Shaping an antibody against a bacterial nucleotidyl transferase domain

The target was a bacterial protein containing a polymerase nucleotidyl transferase domain, and the binder was an antibody Fv with two chains, VH and VL.

Target sequence: MPAIESIVAALHPQKIILFGSYACGNPTPDSDVDLLIIMETTDPPTERFMKVARLLRPRLFPVDIVVYTPQEIEEALKHNNAFIREICTRGITLYERS

Starting antibody: VH: QVQLKESGPGLVAPSQSLSITCTVSGFSRSIRLINWVRQPPGKGLEWLGMILRTGNTSYNSALKSRLSISKDNSKSQVFLKMNSLHTDDTARYYCARQNSLGFNYWGQGTTLTVSS VL: DIQMTQSPASLSASVGETVTITCRASGNIEDDLAWYQQKQGKSPQLLVYYADNLEDGVPSRFSGSGSGTQYSLKINSLQPEDFGSYYCQHTYSLPLTFGGGTKLEIK

A model of the two together, with the target as the first chain:
Amino acid sequence: MPAIESIVAALHPQKIILFGSYACGNPTPDSDVDLLIIMETTDPPTERFMKVARLLRPRLFPVDIVVYTPQEIEEALKHNNAFIREICTRGITLYERS
Amino acid sequence: QVQLKESGPGLVAPSQSLSITCTVSGFSRSIRLINWVRQPPGKGLEWLGMILRTGNTSYNSALKSRLSISKDNSKSQVFLKMNSLHTDDTARYYCARQNSLGFNYWGQGTTLTVSS
Amino acid sequence: DIQMTQSPASLSASVGETVTITCRASGNIEDDLAWYQQKQGKSPQLLVYYADNLEDGVPSRFSGSGSGTQYSLKINSLQPEDFGSYYCQHTYSLPLTFGGGTKLEIK
Repeated sequence: MPAIESIVAALHPQKIILFGSYACGNPTPDSDVDLLIIMETTDPPTERFMKVARLLRPRLFPVDIVVYTPQEIEEALKHNNAFIREICTRGITLYERS
Repeated sequence: QVQLKESGPGLVAPSQSLSITCTVSGFSRSIRLINWVRQPPGKGLEWLGMILRTGNTSYNSALKSRLSISKDNSKSQVFLKMNSLHTDDTARYYCARQNSLGFNYWGQGTTLTVSS
Repeated sequence: DIQMTQSPASLSASVGETVTITCRASGNIEDDLAWYQQKQGKSPQLLVYYADNLEDGVPSRFSGSGSGTQYSLKINSLQPEDFGSYYCQHTYSLPLTFGGGTKLEIK
């Protein structure tokens, strides 16, 4: 939760979704915490990853970070992207802008 | 658990192209945070590039015009391609997985020799 | 791009000694620094992440320290199995640059 507050304060996302094994309730000791962050940005995807990674210091657990814009999410759902659909239907929303 | 193994051609002539495959096991469905690193004989480590879960890539700026990284999740494979080989590209090539802070899993590496 | 300057390039020491390897970044990397050990003929292995956190299984005689642009790896009570090469790497920004390495030889 403190990590989520840092991301929200610095990046002002529309939504943060937990997915993967932690969202399904079956994590192992080797599992990453998988986060989807939905935010407006003009950055390339690799820079988006680096920016969020810098906000998660010190990192006390392994994470995997995926950052999409709202438009990119809309396009992925429009084209039935299985990865994005699974996150949006089975993921746990940790933060959503009101 | 997590294992990575590189395979490549071993010996290639100058001006030709290289393709090295990293086979990843012990991960879930999607390949993520795979980096390529090379090491010329007797020299240090040089980061070549990375591929994210999304398929997006970033490259070493000095080499980016010659490099391409891609993946096939269904085969659990990541590919490094390099064009216009020089003898200076002779090195051991590694794939490594990052856990957000460091490269915690490395393959054994595969040697490429570029020689006429 | 951030460059990493590692020193010394080579180092000889006896078993039981304490050695320190240093790494300087050309810009502030905010503790996003890793250390790797590479034994002769082997792949690198992660020793330290986030400047001062030991990877699981790394002996406590290894320690990382530093901040900003200056970082160090210290090996207390050097053992025969510590022979090899050591590399720092920043993970602050792309590209993820390595230092030039330090070859540690046991007298």

The site spanned helices, strands and loops. It offered acids (Asp30, Asp32, Asp34, Asp64, Glu86), bases (Arg54, Arg57, Arg59) and nonpolar side chains such as Phe49, Met50 and Phe83. Antibody residues carry a VH or VL label, with sequential numbering along each chain, and unlabelled residues belong to the target.

Both the structures and the effect of each substitution were predicted by computation, not measured. Each round modified the template, the best design up to that point, and was compared with it.

Round 1. VH Arg32Lys changed a CDR-H1 residue that formed salt bridges with Asp32 and Asp64. The calculation favored it, and it entered the template. The lysine bridged Asp32 and Asp34 while still resting against Asp64, and VH Asn99 gained a hydrogen bond to Asp32. A compact charged tip may have fitted this acidic cluster better than arginine's broad one.

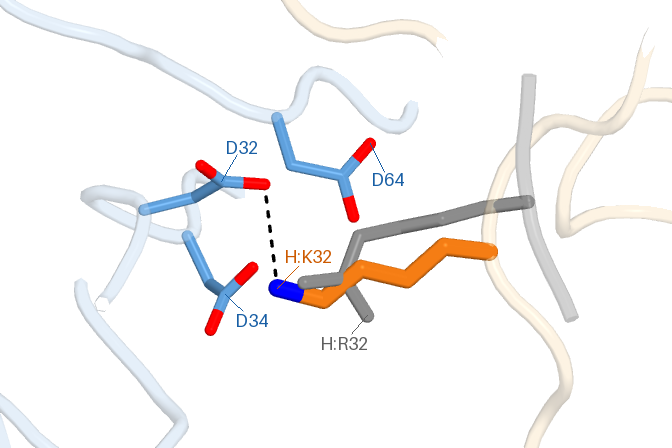
VH Arg32Lys beside Asp32, Asp34 and Asp64, with the old side chain gray, the new one orange and target residues blue. Dashes in these pictures mark polar contacts in a single prediction; some don't hold up in repeat predictions, and the text doesn't count them.

Round 2. VH Arg29Val and VH Lys32Val replaced the partners of Glu86 and of Asp32 and Asp34, while VH Ser100Trp replaced a serine hydrogen-bonded to the Val63 backbone. The combination was disfavored. The tryptophan reached a nonpolar patch including Phe49, Leu56 and Ile65, but the salt bridges at both valine positions and the serine's hydrogen bonds vanished. The added packing apparently could not repay those losses.

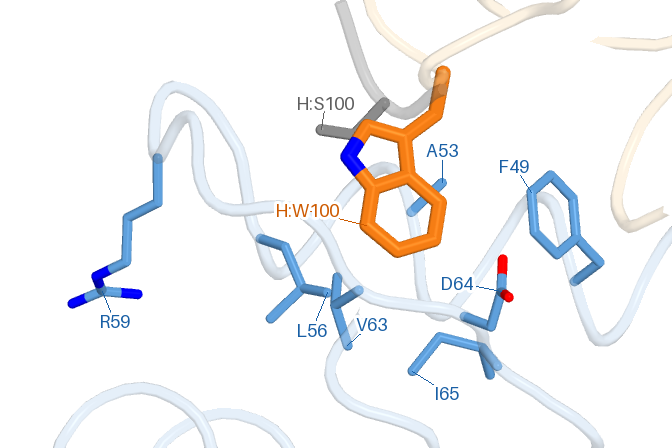
VH Ser100Trp near Phe49, Leu56, Val63 and Ile65, with the old binder laid onto the new pose.

Round 3. VH Arg53Lys altered a residue bridging Asp34 and Asp64. With it came VL Asp32Glu, at a partner of Arg57 and Arg59, and VL Tyr50Gln, at a ring against Pro58 and Arg59. The calculation was indifferent, so the template stood. The lysine lost both bridges and the glutamate kept only the one to Arg59. However, the glutamine bonded to the Leu56 backbone and VL Asp31 picked up Arg57, so gains may have offset losses.

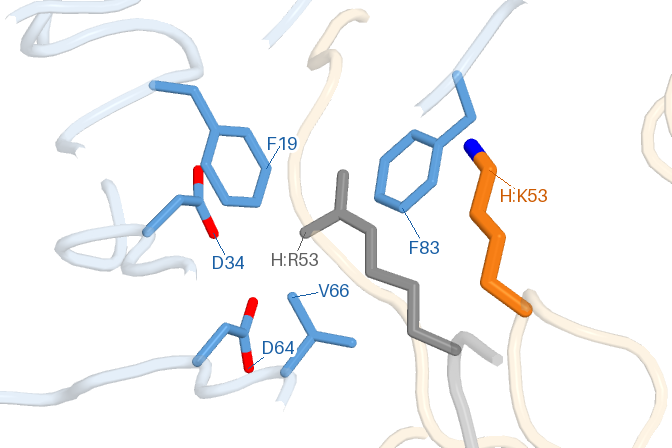
VH Arg53Lys with Phe19, Asp34, Asp64, Val66 and Phe83.

Round 4. VH Lys32Tyr put an aromatic ring in place of the lysine that paired with Asp32 and Asp34. This was disfavored by the calculation. The tyrosine lay against Asp64 but formed neither salt bridge. As the only substitution, it offered direct evidence that this position preferred a positive charge.

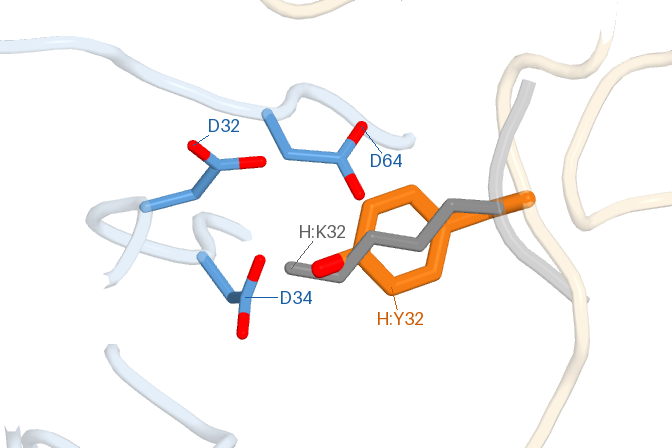
VH Lys32Tyr among Asp32, Asp34 and Asp64.

Round 5. VH Arg29Phe removed the salt bridge to Glu86, VH Ser30Thr changed a contact with Phe83, and VH Ser58Gly trimmed one with Thr46. The calculation favored the trio, which became the template. The phenylalanine settled against Phe83 and Glu86, the threonine stayed on Phe83, and the glycine scarcely reached Thr46. Covering Phe83 plausibly mattered more than the lost charge pair, although no substitution was tested alone.

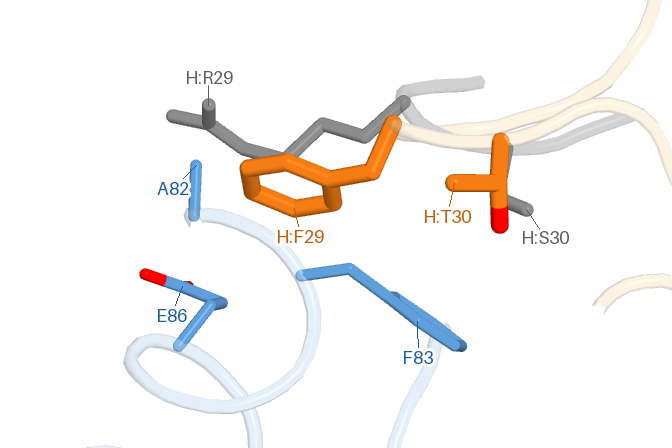
VH Arg29Phe and VH Ser30Thr near Ala82, Phe83 and Glu86.

Round 6. VH Leu33Phe enlarged a residue resting on Phe49, and VH Leu101Met replaced one resting on Phe61 and Pro62. Together they were strongly disfavored. The phenylalanine kept Phe49 and added Asp64, whereas the methionine held no stable contact. Losing the grip on that loop, or pressing a ring against an acid, could have been responsible.

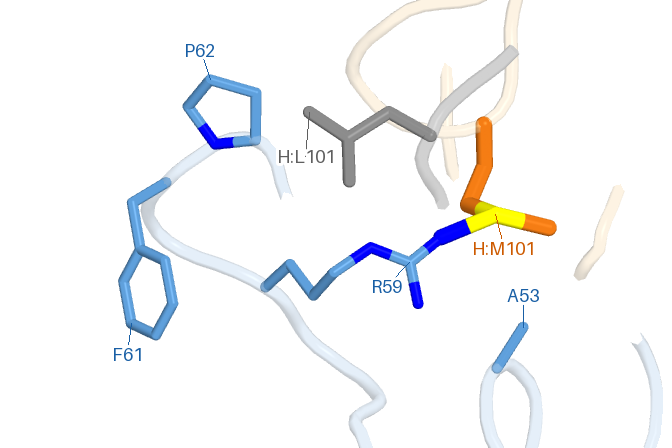
VH Leu101Met with Ala53, Arg59, Phe61 and Pro62.

Round 7. VH Gly58Ser restored the serine near Thr46, and VL Leu96Tyr enlarged a residue that only grazed Met50. Both were carried forward, because the calculation favored the pair. The serine remained at the margin, but the tyrosine packed against Met50, and VH Leu52 regained Phe49. An aromatic ring suits methionine's sulfur and may have filled a gap, though its contribution was not isolated.

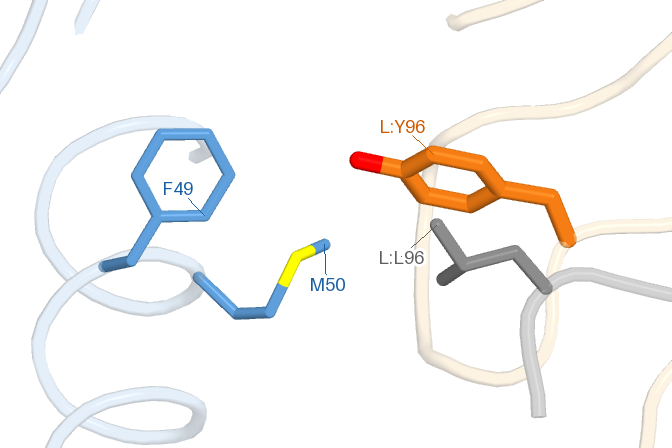
VL Leu96Tyr beside Phe49 and Met50.

Round 8. VH Arg97Ser shortened a residue lying just within reach of Asp32. VL Glu30Leu replaced one that held Arg57 through a salt bridge and a backbone hydrogen bond. The calculation strongly disfavored the result. The serine made no lasting contact, and the leucine merely brushed Arg57. Each substitution had removed a charge facing its opposite, which probably explained the cost.

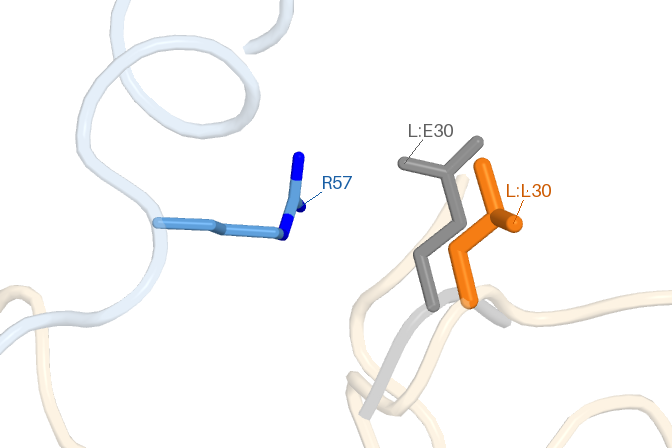
VL Glu30Leu facing Arg57.

Round 9. VH Thr54Tyr changed a residue against Tyr68, and VL Ser93Val changed one on the fringe of Met50 and Arg54. This pair was heavily disfavored. Yet the tyrosine touched Val66 and Phe83 as well as Tyr68, and the valine stayed peripheral. The contacts did not explain the outcome, a reminder that touching more of the target need not help.

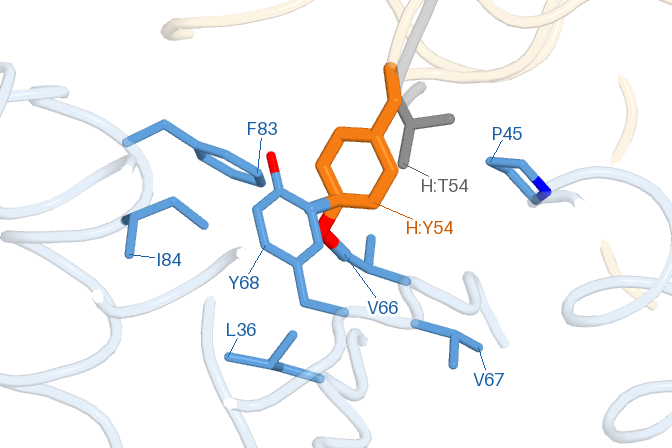
VH Thr54Tyr near Val66, Tyr68 and Phe83.

Round 10. VH Leu101Tyr replaced the CDR-H3 leucine that now lay across Arg59, Phe61 and Pro62. The calculation disfavored it. The tyrosine kept Phe61 and Pro62 and bonded to the Phe61 backbone, but it lost Arg59, and several contacts shifted elsewhere. Considering the earlier methionine too, leucine's branched shape seemed the better match for this loop.

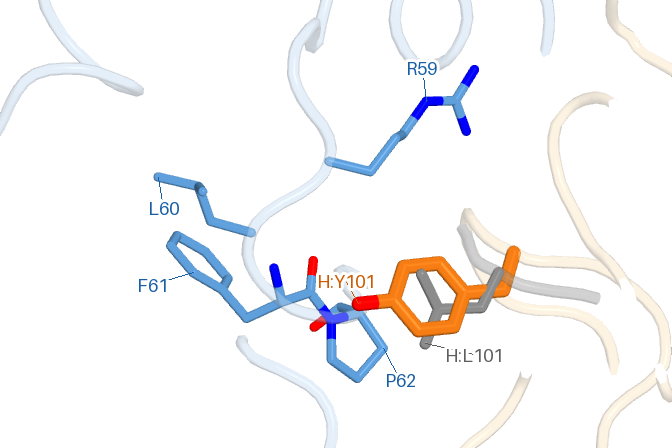
VH Leu101Tyr along Arg59, Leu60, Phe61 and Pro62.

Round 11. VL Asp32Asn neutralized an aspartate that bridged Arg57 and Arg59, with little change in size. It was disfavored. The asparagine found no persistent partner, and VH Ser100 and VH Leu101 also lost contacts with the same target loop. The negative charge had probably helped hold that loop against the antibody.

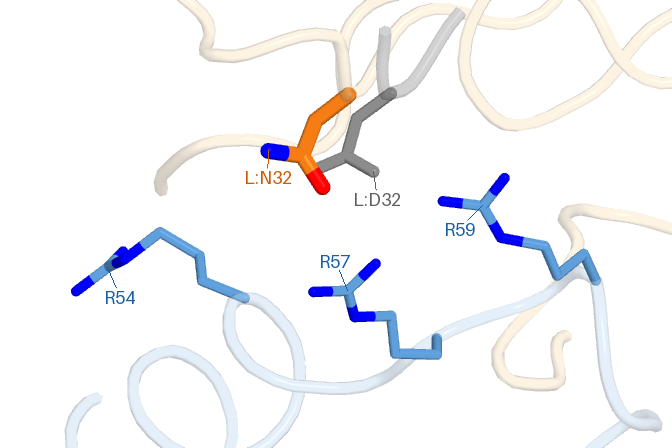
VL Asp32Asn with Arg54, Arg57 and Arg59.

Round 12. VH Phe29Trp enlarged the ring on Ala82, Phe83 and Glu86, while VH Asn99Tyr replaced a residue that hydrogen-bonded to Asp32 and touched Pro62. The calculation came out strongly against them. The tryptophan kept all three neighbors, but the tyrosine lost the bond to Asp32, and VH Ser100 lost its bonds to the Phe61 and Val63 backbone. Extra bulk may have pushed CDR-H3 out of register.

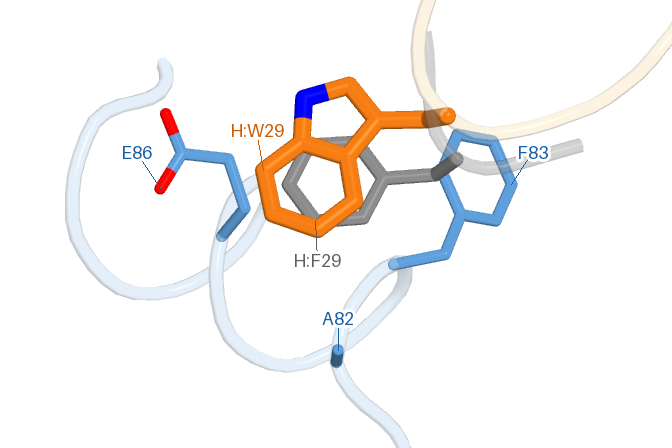
VH Phe29Trp against Ala82, Phe83 and Glu86.

Round 13. VH Leu52Phe changed a contact with Thr46 and Phe49, and VL Tyr49Ser changed a framework residue at the edge of Arg59 and Leu60. The design was strongly disfavored. The phenylalanine kept the leucine's partners, and the serine lost only marginal contacts. That left the penalty unexplained, though crowding or lost support for the antibody's loops was possible.

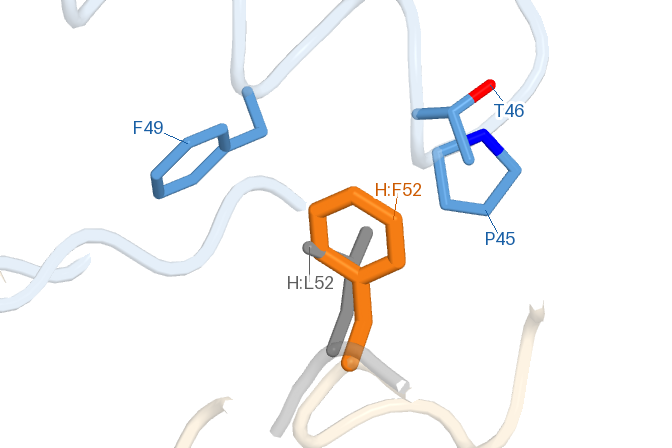
VH Leu52Phe beside Pro45, Thr46 and Phe49.

Round 14. VH Thr30Leu enlarged a residue on Phe83, and VH Lys32Tyr again replaced the partner of Asp32 and Asp34. The calculation disfavored this by a wide margin. The leucine stayed on Phe83 and the tyrosine bonded to the Ile65 backbone, but both salt bridges were gone. The missing charge probably hurt as in round 4, and the leucine may have added to the cost.

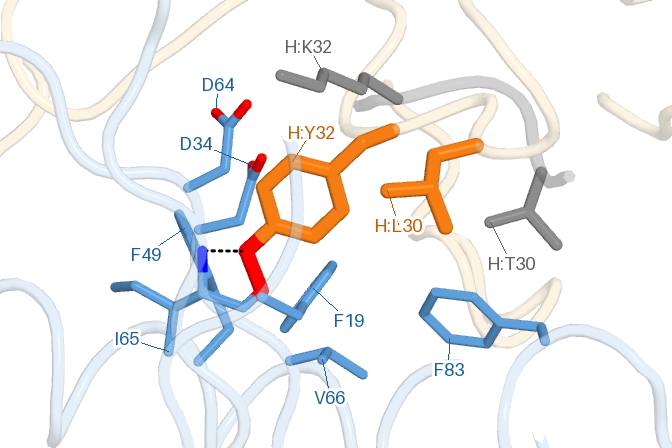
VH Lys32Tyr and VH Thr30Leu near Asp34, Asp64, Ile65 and Phe83.

Round 15. Three aromatics were exchanged: VH Phe29Trp on Ala82, Phe83 and Glu86, VL Tyr50Leu on Pro58 and Arg59, and VL Tyr96Met on Met50. The set was strongly disfavored. The tryptophan retained only Glu86, the leucine only Arg59, and the methionine still met Met50. Thinner packing in several places was a likely cause, but the blame could not be apportioned.

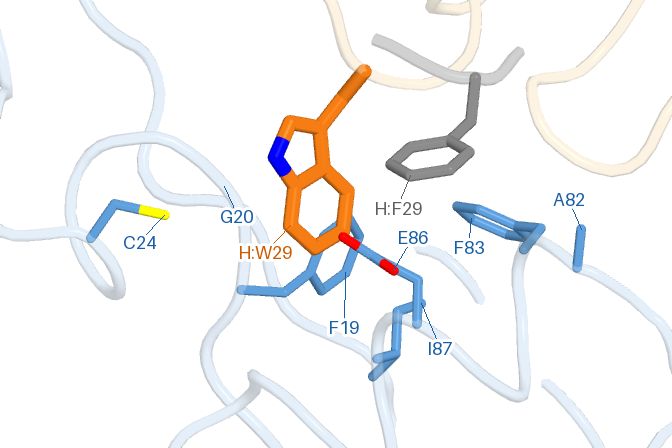
VH Phe29Trp near Phe19, Ala82, Phe83 and Glu86.

Round 16. VH Asn56Gly removed a side chain resting on Pro45, and VH Tyr105Trp enlarged one that hardly reached Asp30. The calculation favored the pair, and it joined the template. The glycine only skimmed Pro45 and Thr46, while the tryptophan packed against Asp30. The larger ring may have extended the interface, or the glycine may have relaxed CDR-H2.

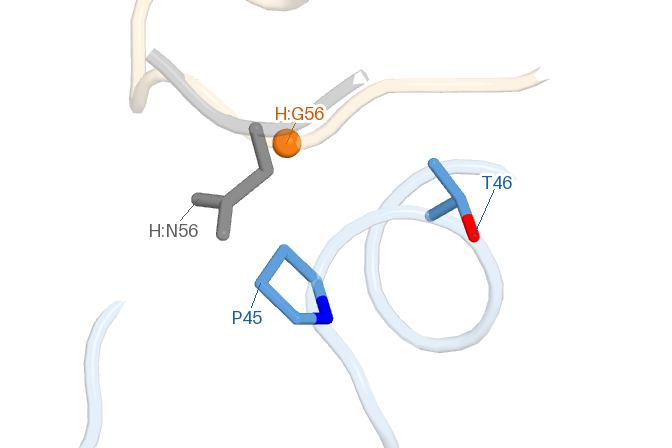
VH Asn56Gly next to Pro45 and Thr46.

Round 17. VH Ser100Ala removed a hydroxyl bonded to the backbone of Phe61 and Val63, and VH Trp105Phe shrank the ring on Asp30. These were disfavored by the calculation. The alanine kept the main-chain bond to Val63 but lost the side-chain bonds, and the phenylalanine still touched Asp30. The missing hydroxyl was the more visible explanation, though the smaller ring may have contributed.

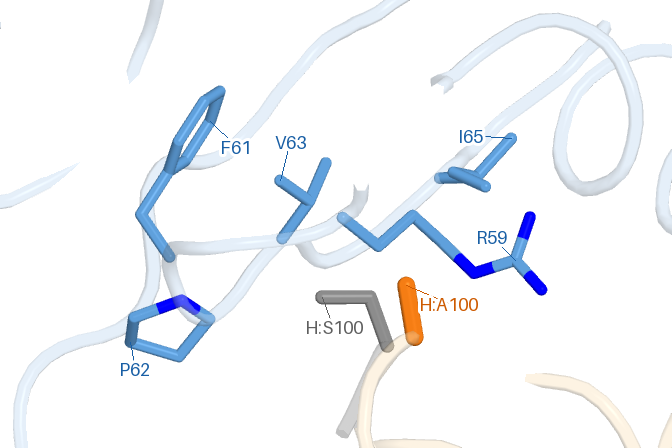
VH Ser100Ala beside Phe61, Pro62 and Val63.

Round 18. VH Met50His changed a residue loosely adjoining Thr46 and Phe49, and VH Leu52Asn changed one packed against Pro45, Thr46 and Phe49. The calculation sharply disfavored them. The histidine made no steady contact, and the asparagine lost Phe49 and only grazed the other two. Polar side chains probably suited this largely nonpolar helix face poorly.

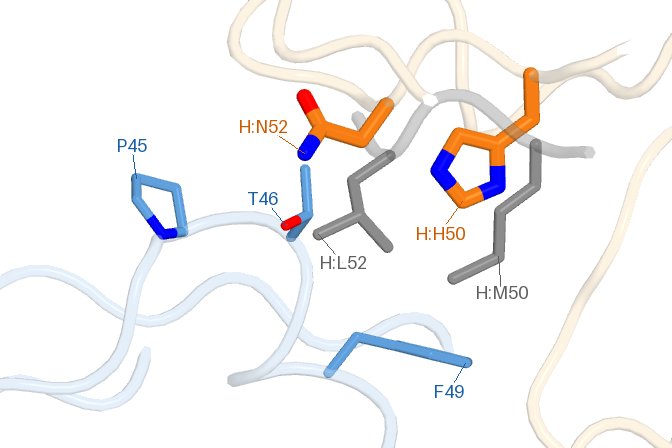
VH Leu52Asn and VH Met50His facing Pro45, Thr46 and Phe49.

The best design was the template from round 16, which the calculation favored strongly over the start and modelled with a confident interface. It carried VH Arg29Phe, VH Ser30Thr, VH Arg32Lys, VH Asn56Gly, VH Tyr105Trp and VL Leu96Tyr.

Final antibody: VH: QVQLKESGPGLVAPSQSLSITCTVSGFSFTIKLINWVRQPPGKGLEWLGMILRTGGTSYNSALKSRLSISKDNSKSQVFLKMNSLHTDDTARYYCARQNSLGFNWWGQGTTLTVSS VL: DIQMTQSPASLSASVGETVTITCRASGNIEDDLAWYQQKQGKSPQLLVYYADNLEDGVPSRFSGSGSGTQYSLKINSLQPEDFGSYYCQHTYSLPYTFGGGTKLEIK

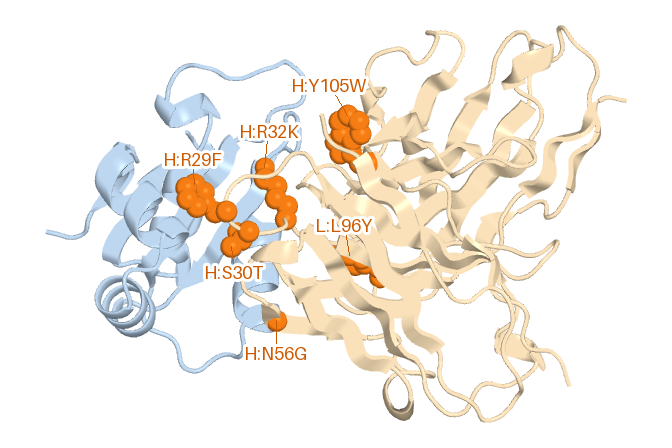
The whole final complex, with the target pale blue, the binder pale orange and side chains that differ from the start as orange spheres.

Overall, the predictions favored matching two oppositely charged patches. The target's Asp32, Asp34 and Asp64 were met by VH Lys32, VH Arg53 and VH Arg97, and its Arg57 and Arg59 by VL Glu30 and VL Asp32. Between them, small polar VH Asn99 and VH Ser100 supplied hydrogen bonds, and VH Leu101 fitted the loop at Phe61 and Pro62.

Around that core, the favored designs placed VH Phe29 and VH Thr30 on Phe83, VH Leu33 and VH Leu52 on Phe49, VL Tyr96 near Met50 and VH Trp105 on Asp30, although those choices rested on combined substitutions. The predictions argued against neutralizing position 32 of either chain, stripping hydrogen bonds from CDR-H3, putting polar groups against Phe49, or adding bulk where a smaller side chain already fitted.